Scientist: The target is a bacterial 4-carboxymuconolactone decarboxylase: MSKYEAGLEKLMEYTLSDNKDVPSHLKISEDLESIAPDVGKYIIEFAYGDIYSRSGLTNQQRALITISSLVTQGTEPQLELHINTGLTAGLTEKEIVEAIIHLIPYTGFPRVLNALEVAKRVFTMRTEE

The starting minibinder is: SEEALDRLERTVIRLLRRAMRGNPPQIDEVIREVQRLIAEEPDDAHRRILQILLRMVQAIRAQ

Co-folded model of the target and the binder:
């Protein structure tokens, strides 16, 4: 199985459980095609086909680790994406909120408060749709 | 080959884009095109990639 094939299979586990999660990661490749056409391929092959496809962690565990990193970095567009994929992987809203709160002692209130606003927006959008 | 895989990856992205932006009849056209590509593809690995694409487009259609 090629890395690209493995990446698509893994990505489907994070994106195709309902109508609202249709492959946002592939939209990045489309959006960047004019200036960086290979970046979407790197995401599919390396992130999903190699790293995400390693044994030892569940999809939910990987999503929590990813959310924690993005909260700490303050990269809110990517945080929004990965809260969505975490819900698709089976995380509950409660689990996501508790994971973000857990980061207060490590990244501080400003990062956490910003992240909770992102989470609130995602939860509202998924309920209304 | 790397070149053939690159062309396939661009096709995957292009067809997925059409499906994501299309209305139901347009998505049905994408499904038929992907099915045709699967039927014509001699490489087993490339055919499996196209089969994954078909599942993605069908999931979009079911929205």
């Amino acid at each position: 199985m090629s890395k690209y094939e493995a990446g698509l299979e893994k990505l489907m586990e994070y994106t195709l459980s309902d109508n609202k999660d249709v492959p946002s990661h592939l939209k990045i490749s489309e959006d960047l095609e004019s200036i960086a056409p290979d970046v979407g391929k790197y995401i599919i092959e390396f992130a999903y086909g190699d790293i995400y496809s390693r044994s030892g962690l569940t999809n939910q565990q990987r999503a929590l680790i990813t959310i924690s990193s993005l909260v700490t970095q303050g990269t809110e567009p990517q945080l929004e994406l990965h809260i969505n994929t975490g819900l698709t992987a089976g995380l509950t809203e409660k689990e996501i909120v508790e994971a973000i709160i857990h980061l207060i002692p490590y990244t501080g209130f400003p990062r956490v408060l910003n992240a909770l606003e992102v989470a609130k927006r995602v939860f509202t959008m998924r309920t209304e749709e | 080959s790397e070149e053939a895989l690159d062309r396939l990856e661009r096709t995957v992205i292009r067809l997925l884009r059409r499906a994501m932006r299309g209305n139901p009849p347009q998505i049905d056209e994408v499904i038929r095109e992907v099915q045709r590509l699967i039927a014509e593809e001699p490489d087993d690995a490339h055919r499996r990639i196209l089969q994954i694409l078909l599942r993605m487009v069908q999931a979009i259609r079911a929205q």

Colleague: All structures and outcomes here are computational predictions, untested by experiment.

Scientist: What happens with histidine in place of the binder's Ile52, which lies in helix 3 against the target's Glu5, Leu8 and Glu9?

Colleague: Predicted binding is reduced, so the starting design remains the baseline. The mutant cannot be placed reliably on the target, leaving no contacts to interpret. A polar ring may simply suit the surface around the target's Leu8 less well than an aliphatic side chain.

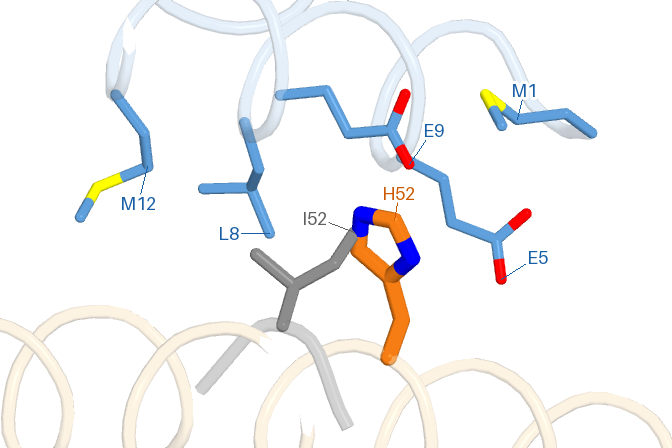
Histidine (orange) in place of the binder's Ile52 (gray), with target residues including Glu5, Leu8 and Glu9 in blue. Throughout, dashed lines are the polar contacts of just the one model drawn; only those that persist from model to model count as bonds in the text.

Scientist: Arg48, in the same binder helix, rests against the target's Glu5 and forms a salt bridge with it. What about asparagine in its place?

Colleague: That is predicted to be tolerated, with no real gain, so Arg48 stays. Asparagine only grazes Glu5, and the binder shifts. Its Val12 and Arg17 gain contacts while Ile52 and Met56 lose some, and the rearrangement may offset the missing salt bridge.

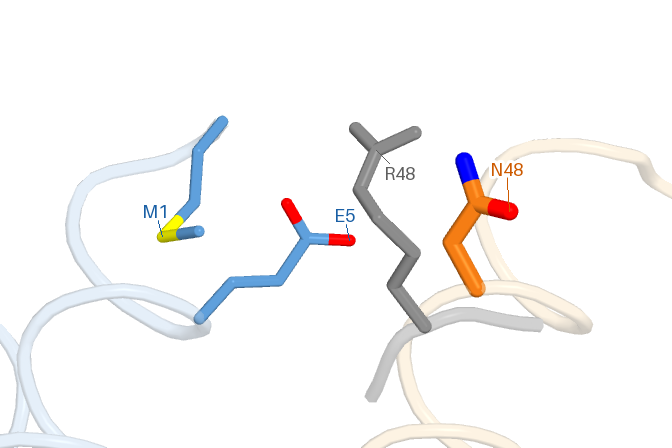
Asparagine in place of the binder's Arg48, with the target's Met1 and Glu5.

Scientist: And methionine in place of Arg17, which reaches from binder helix 1 to form a salt bridge with the target's Glu30?

Colleague: Predicted affinity increases, and this mutant becomes the baseline. Methionine lies against the target's Val22, Leu26, Lys27 and Glu30. Elsewhere, the binder's Val12 meets target Leu8, while its Ile13 leaves Glu30. Covering the hydrophobic residues and the carbon stems of the charged ones is probably worth more than a salt bridge that competes with water.

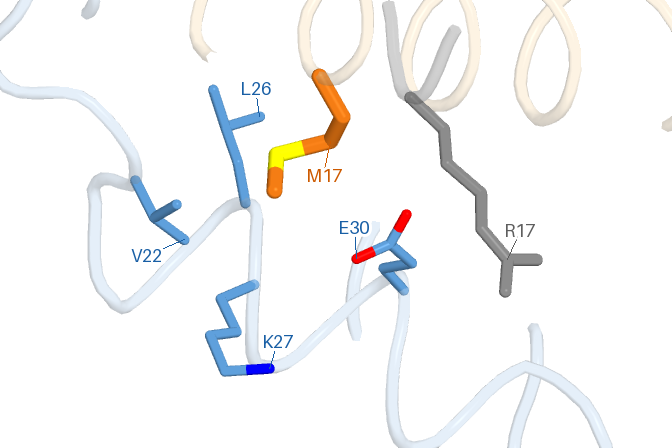
Methionine in place of the binder's Arg17, with the target's Val22, Leu26, Lys27 and Glu30.

Scientist: Back beside the target's Glu5, Leu8 and Glu9, how does valine in place of Ile52 fare?

Colleague: It scores above the baseline and is carried forward with Met17. Valine, one carbon smaller, keeps Leu8 and Glu9 but gives up Glu5, and the binder's Ile13 regains target Glu30. Taken with the histidine result, this suggests a snug site suited to a compact, nonpolar side chain.

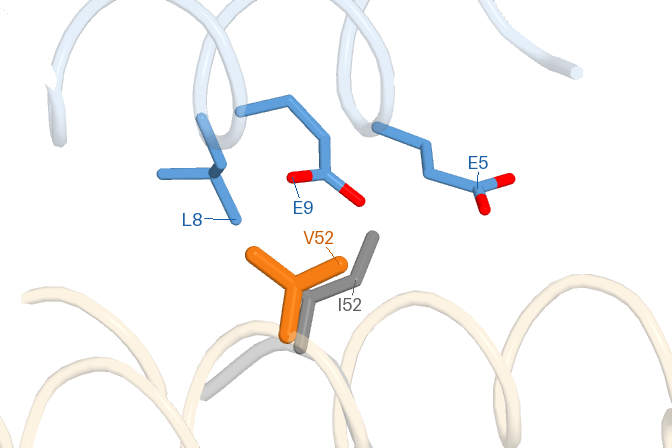
Valine in place of the binder's Ile52, with the target's Glu5, Leu8 and Glu9.

Scientist: Ile13 in binder helix 1 now touches the target's Ser29 and Glu30. What does methionine do in its place?

Colleague: It is predicted to diminish binding, so Ile13 is retained. Methionine contacts the target's Leu26 instead, and the binder's Gln63 loses touch with target Ser17 and Asp18. Some contacts form elsewhere, but the stiffer, branched isoleucine may fit this spot better than a flexible chain.

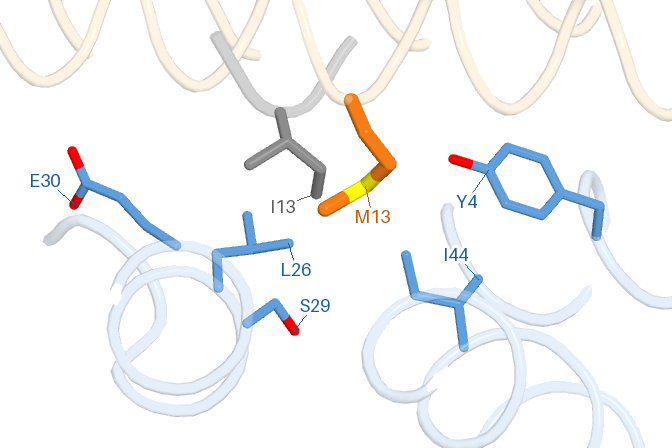
Methionine in place of the binder's Ile13, with target residues including Leu26, Ser29 and Glu30.

Scientist: What about alanine in place of Pro25, which sits in binder helix 2 and has no lasting contact with the target?

Colleague: Predicted binding is essentially unchanged, and the baseline stands. Alanine does not engage the target either, which probably explains the indifference.

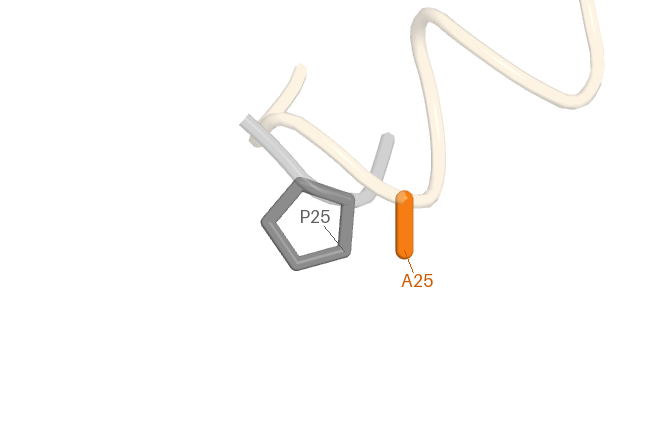
Alanine in place of the binder's Pro25, with no target residue close enough to draw.

Scientist: The binder's own Glu9, in helix 1, leans on the target's Tyr4 and Lys41, close to the negative charge of target Glu45. How does histidine do in its place?

Colleague: Predicted affinity increases greatly, and His9 joins the baseline. It hydrogen-bonds to Tyr4 and to the backbone of Lys41, fitting against both and against the target's Gly40. The binder's Leu5 also reaches Tyr4. The gain plausibly comes from relieving repulsion with Glu45 while adding a ring that offers both close fit and hydrogen bonds.

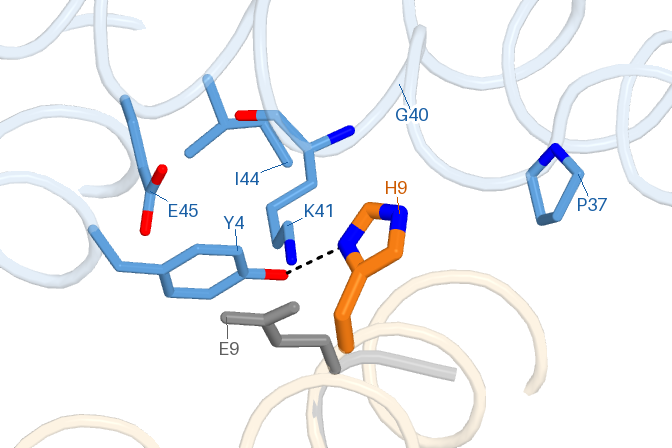
Histidine in place of the binder's Glu9, with target residues including Tyr4, Gly40, Lys41 and Glu45.

Scientist: And glutamine in place of Ala59, which just brushes the target's Leu16 from binder helix 3?

Colleague: The mutant scores about level with the baseline, so alanine stays. Glutamine makes fuller contact with Leu16, but a polar amide probably has little to gain against a leucine.

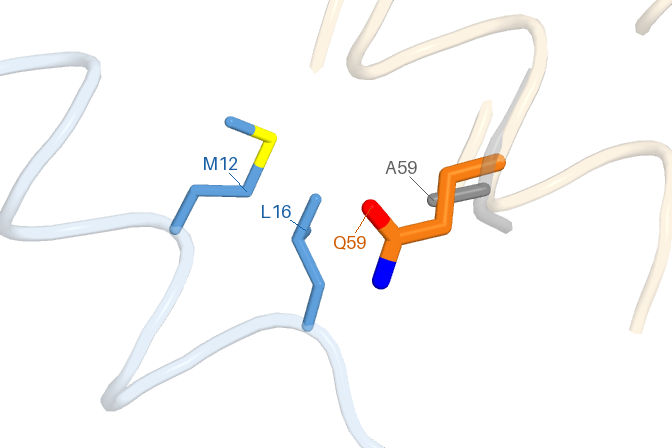
Glutamine in place of the binder's Ala59, with the target's Met12 and Leu16.

Scientist: Ile49, also in binder helix 3, sits against the target's Tyr4 and Glu5. What comes of tyrosine in its place?

Colleague: That change is predicted to be severely damaging and is dropped. Tyrosine keeps those neighbors and adds the target's Leu8, but the binder's Val12 and Met56 both lose Leu8. The larger ring seems to crowd a spot where both helices otherwise meet the target.

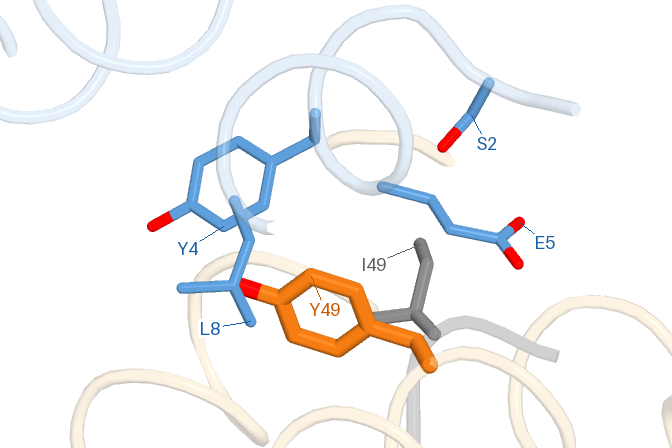
Tyrosine in place of the binder's Ile49, with the target's Ser2, Tyr4, Glu5 and Leu8.

Scientist: What about tryptophan in place of Met20, in binder helix 1, where methionine skims the target's Lys20 and Leu26?

Colleague: Predicted affinity hardly moves, and Met20 remains. Tryptophan spreads over the target's Leu16, Val22, Pro23 and Leu26, while the binder's Ile13 loses target Glu30. Gains and losses may cancel, though the contacts don't clearly explain why so much added hydrophobic contact brings no benefit.

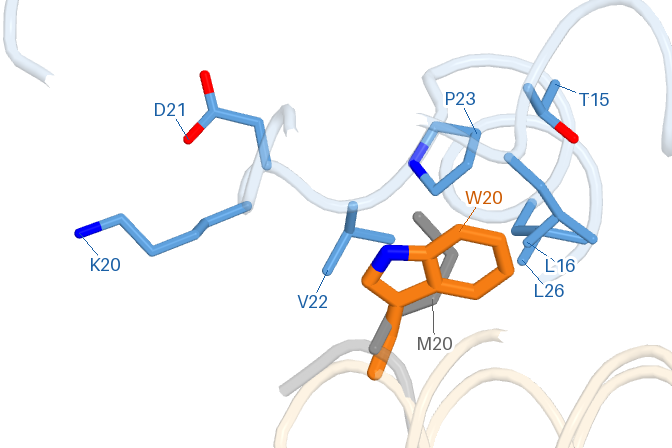
Tryptophan in place of the binder's Met20, with target residues including Leu16, Val22, Pro23 and Leu26.

Scientist: Gln26 in binder helix 2 has no regular partner on the target. Does glutamate in its place matter?

Colleague: It is predicted to be tolerated, without advantage, and is not kept. Glutamate finds no partner either, so its charge is presumably too distant to count.

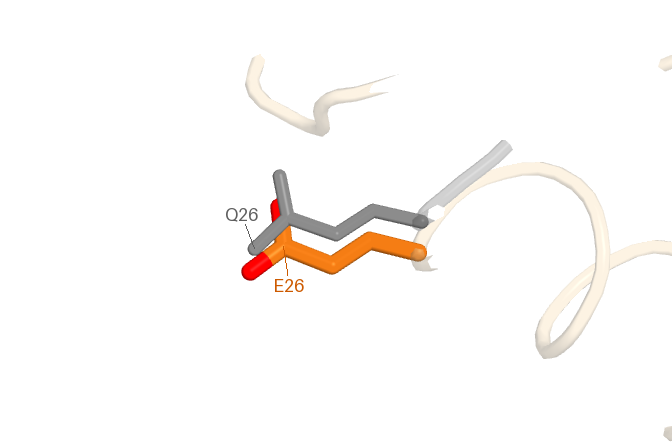
Glutamate in place of the binder's Gln26, with no target residue near enough to show.

Scientist: How about aspartate in place of His9, whose ring touches the target's Tyr4, Gly40 and Lys41 and hydrogen-bonds to Tyr4 and the Lys41 backbone?

Colleague: This mutant scores below the baseline, which keeps His9. Aspartate still hydrogen-bonds to Tyr4 and touches Tyr4 and Lys41, but loses Gly40 and the backbone hydrogen bond. Both acidic residues trail histidine here, suggesting that the ring's shape and hydrogen bonding matter more than an opposite charge beside Lys41.

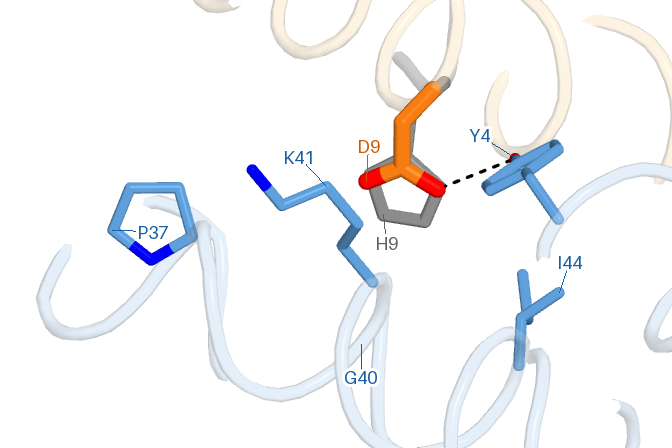
Aspartate in place of the binder's His9, with target residues including Tyr4, Gly40 and Lys41.

Scientist: And aspartate in place of Met17, which currently lies along the target's Leu26, Lys27 and Glu30?

Colleague: Predicted affinity decreases, so methionine stays. Aspartate touches only Glu30, bringing negative charges together. That repulsion and the uncovering of Leu26 are the likely costs.

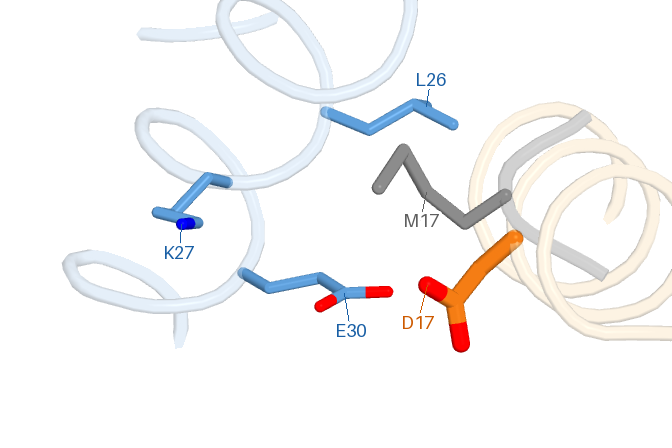
Aspartate in place of the binder's Met17, with the target's Leu26, Lys27 and Glu30.

Scientist: Arg10 in binder helix 1 lies against the target's Glu33 in a salt bridge. What happens with lysine in its place?

Colleague: Predicted binding is about the same, and Arg10 is retained. Lysine preserves both the contact and the salt bridge, so either positive side chain appears to serve.

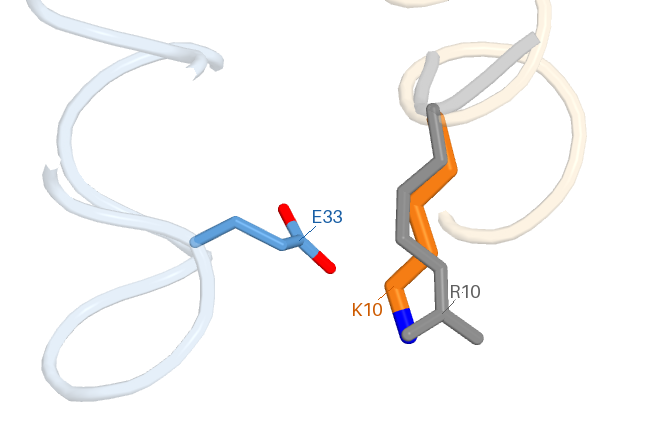
Lysine in place of the binder's Arg10, with the target's Glu33.

Scientist: What about phenylalanine in place of Ile60, which meets the target's Leu16 from binder helix 3?

Colleague: It scores roughly even with the baseline and is not adopted. Phenylalanine touches the same leucine and nothing new, suggesting that this target loop accepts either hydrophobic shape.

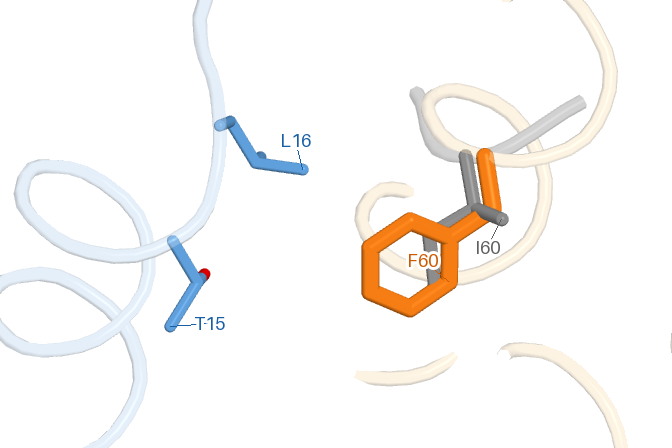
Phenylalanine in place of the binder's Ile60, with the target's Thr15 and Leu16.

Scientist: And tryptophan in place of Ile49, the binder residue against the target's Tyr4 and Glu5?

Colleague: Predicted binding is sharply reduced, so Ile49 stays. Tryptophan keeps those contacts and hydrogen-bonds to the target's Ser2, and the binder's Met20 gains contacts. However, the binder's Leu5, Arg48 and Val52 lose their close fit against the target's Tyr4, Glu5 and Glu9, respectively. As with tyrosine, a bulky ring probably gains its own contacts at its neighbors' expense.

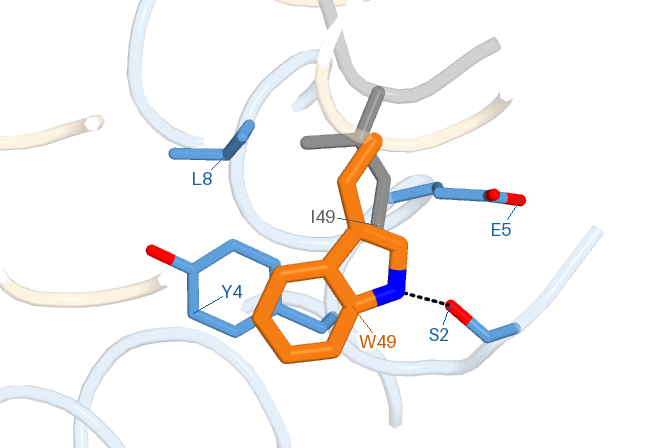
Tryptophan in place of the binder's Ile49, with the target's Ser2, Tyr4, Glu5 and Leu8.

Scientist: Which design ranks highest overall?

Colleague: The one with histidine in place of Glu9, methionine in place of Arg17 and valine in place of Ile52. It scores far above the start, and its interface is predicted with confidence.

Its sequence is: SEEALDRLHRTVIRLLMRAMRGNPPQIDEVIREVQRLIAEEPDDAHRRILQVLLRMVQAIRAQ

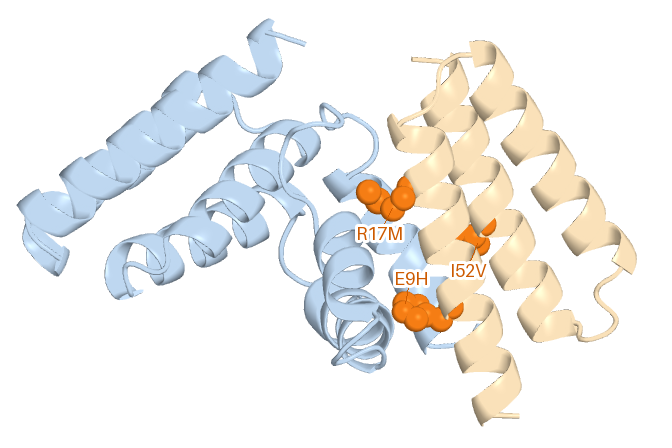
The whole final complex, with the target in pale blue, the binder in pale orange and the side chains that differ from the start as orange spheres.

Scientist: So what does this target want from a binder?

Colleague: The predictions favor an interface carried by binder helices 1 and 3. On helix 1, they favor histidine at position 9 to hydrogen-bond with the target's Tyr4 and Lys41 backbone, branched isoleucine at 13 against Ser29 and Glu30, and a long, nonpolar methionine at 17 across Leu26, Lys27 and Glu30. Either arginine or lysine at 10 pairs with the target's Glu33.

On helix 3, they favor modest aliphatic side chains, isoleucine at 49 and valine at 52, against the target's Tyr4, Glu5, Leu8 and Glu9. The binder's Met56 covers target Leu8, Met12 and Leu16, and its Arg55 pairs with target Glu9, though no mutant tests either. Binder positions 20, 25, 26, 48, 59 and 60 tolerate the changes tried.

The predictions disfavor bulky aromatics at 49 most strongly, along with histidine at 52, methionine at 13 and acidic residues at 9 or 17. Overall, they favor side chains that fit while leaving their neighbors seated, since extra contacts alone do not reliably raise predicted affinity.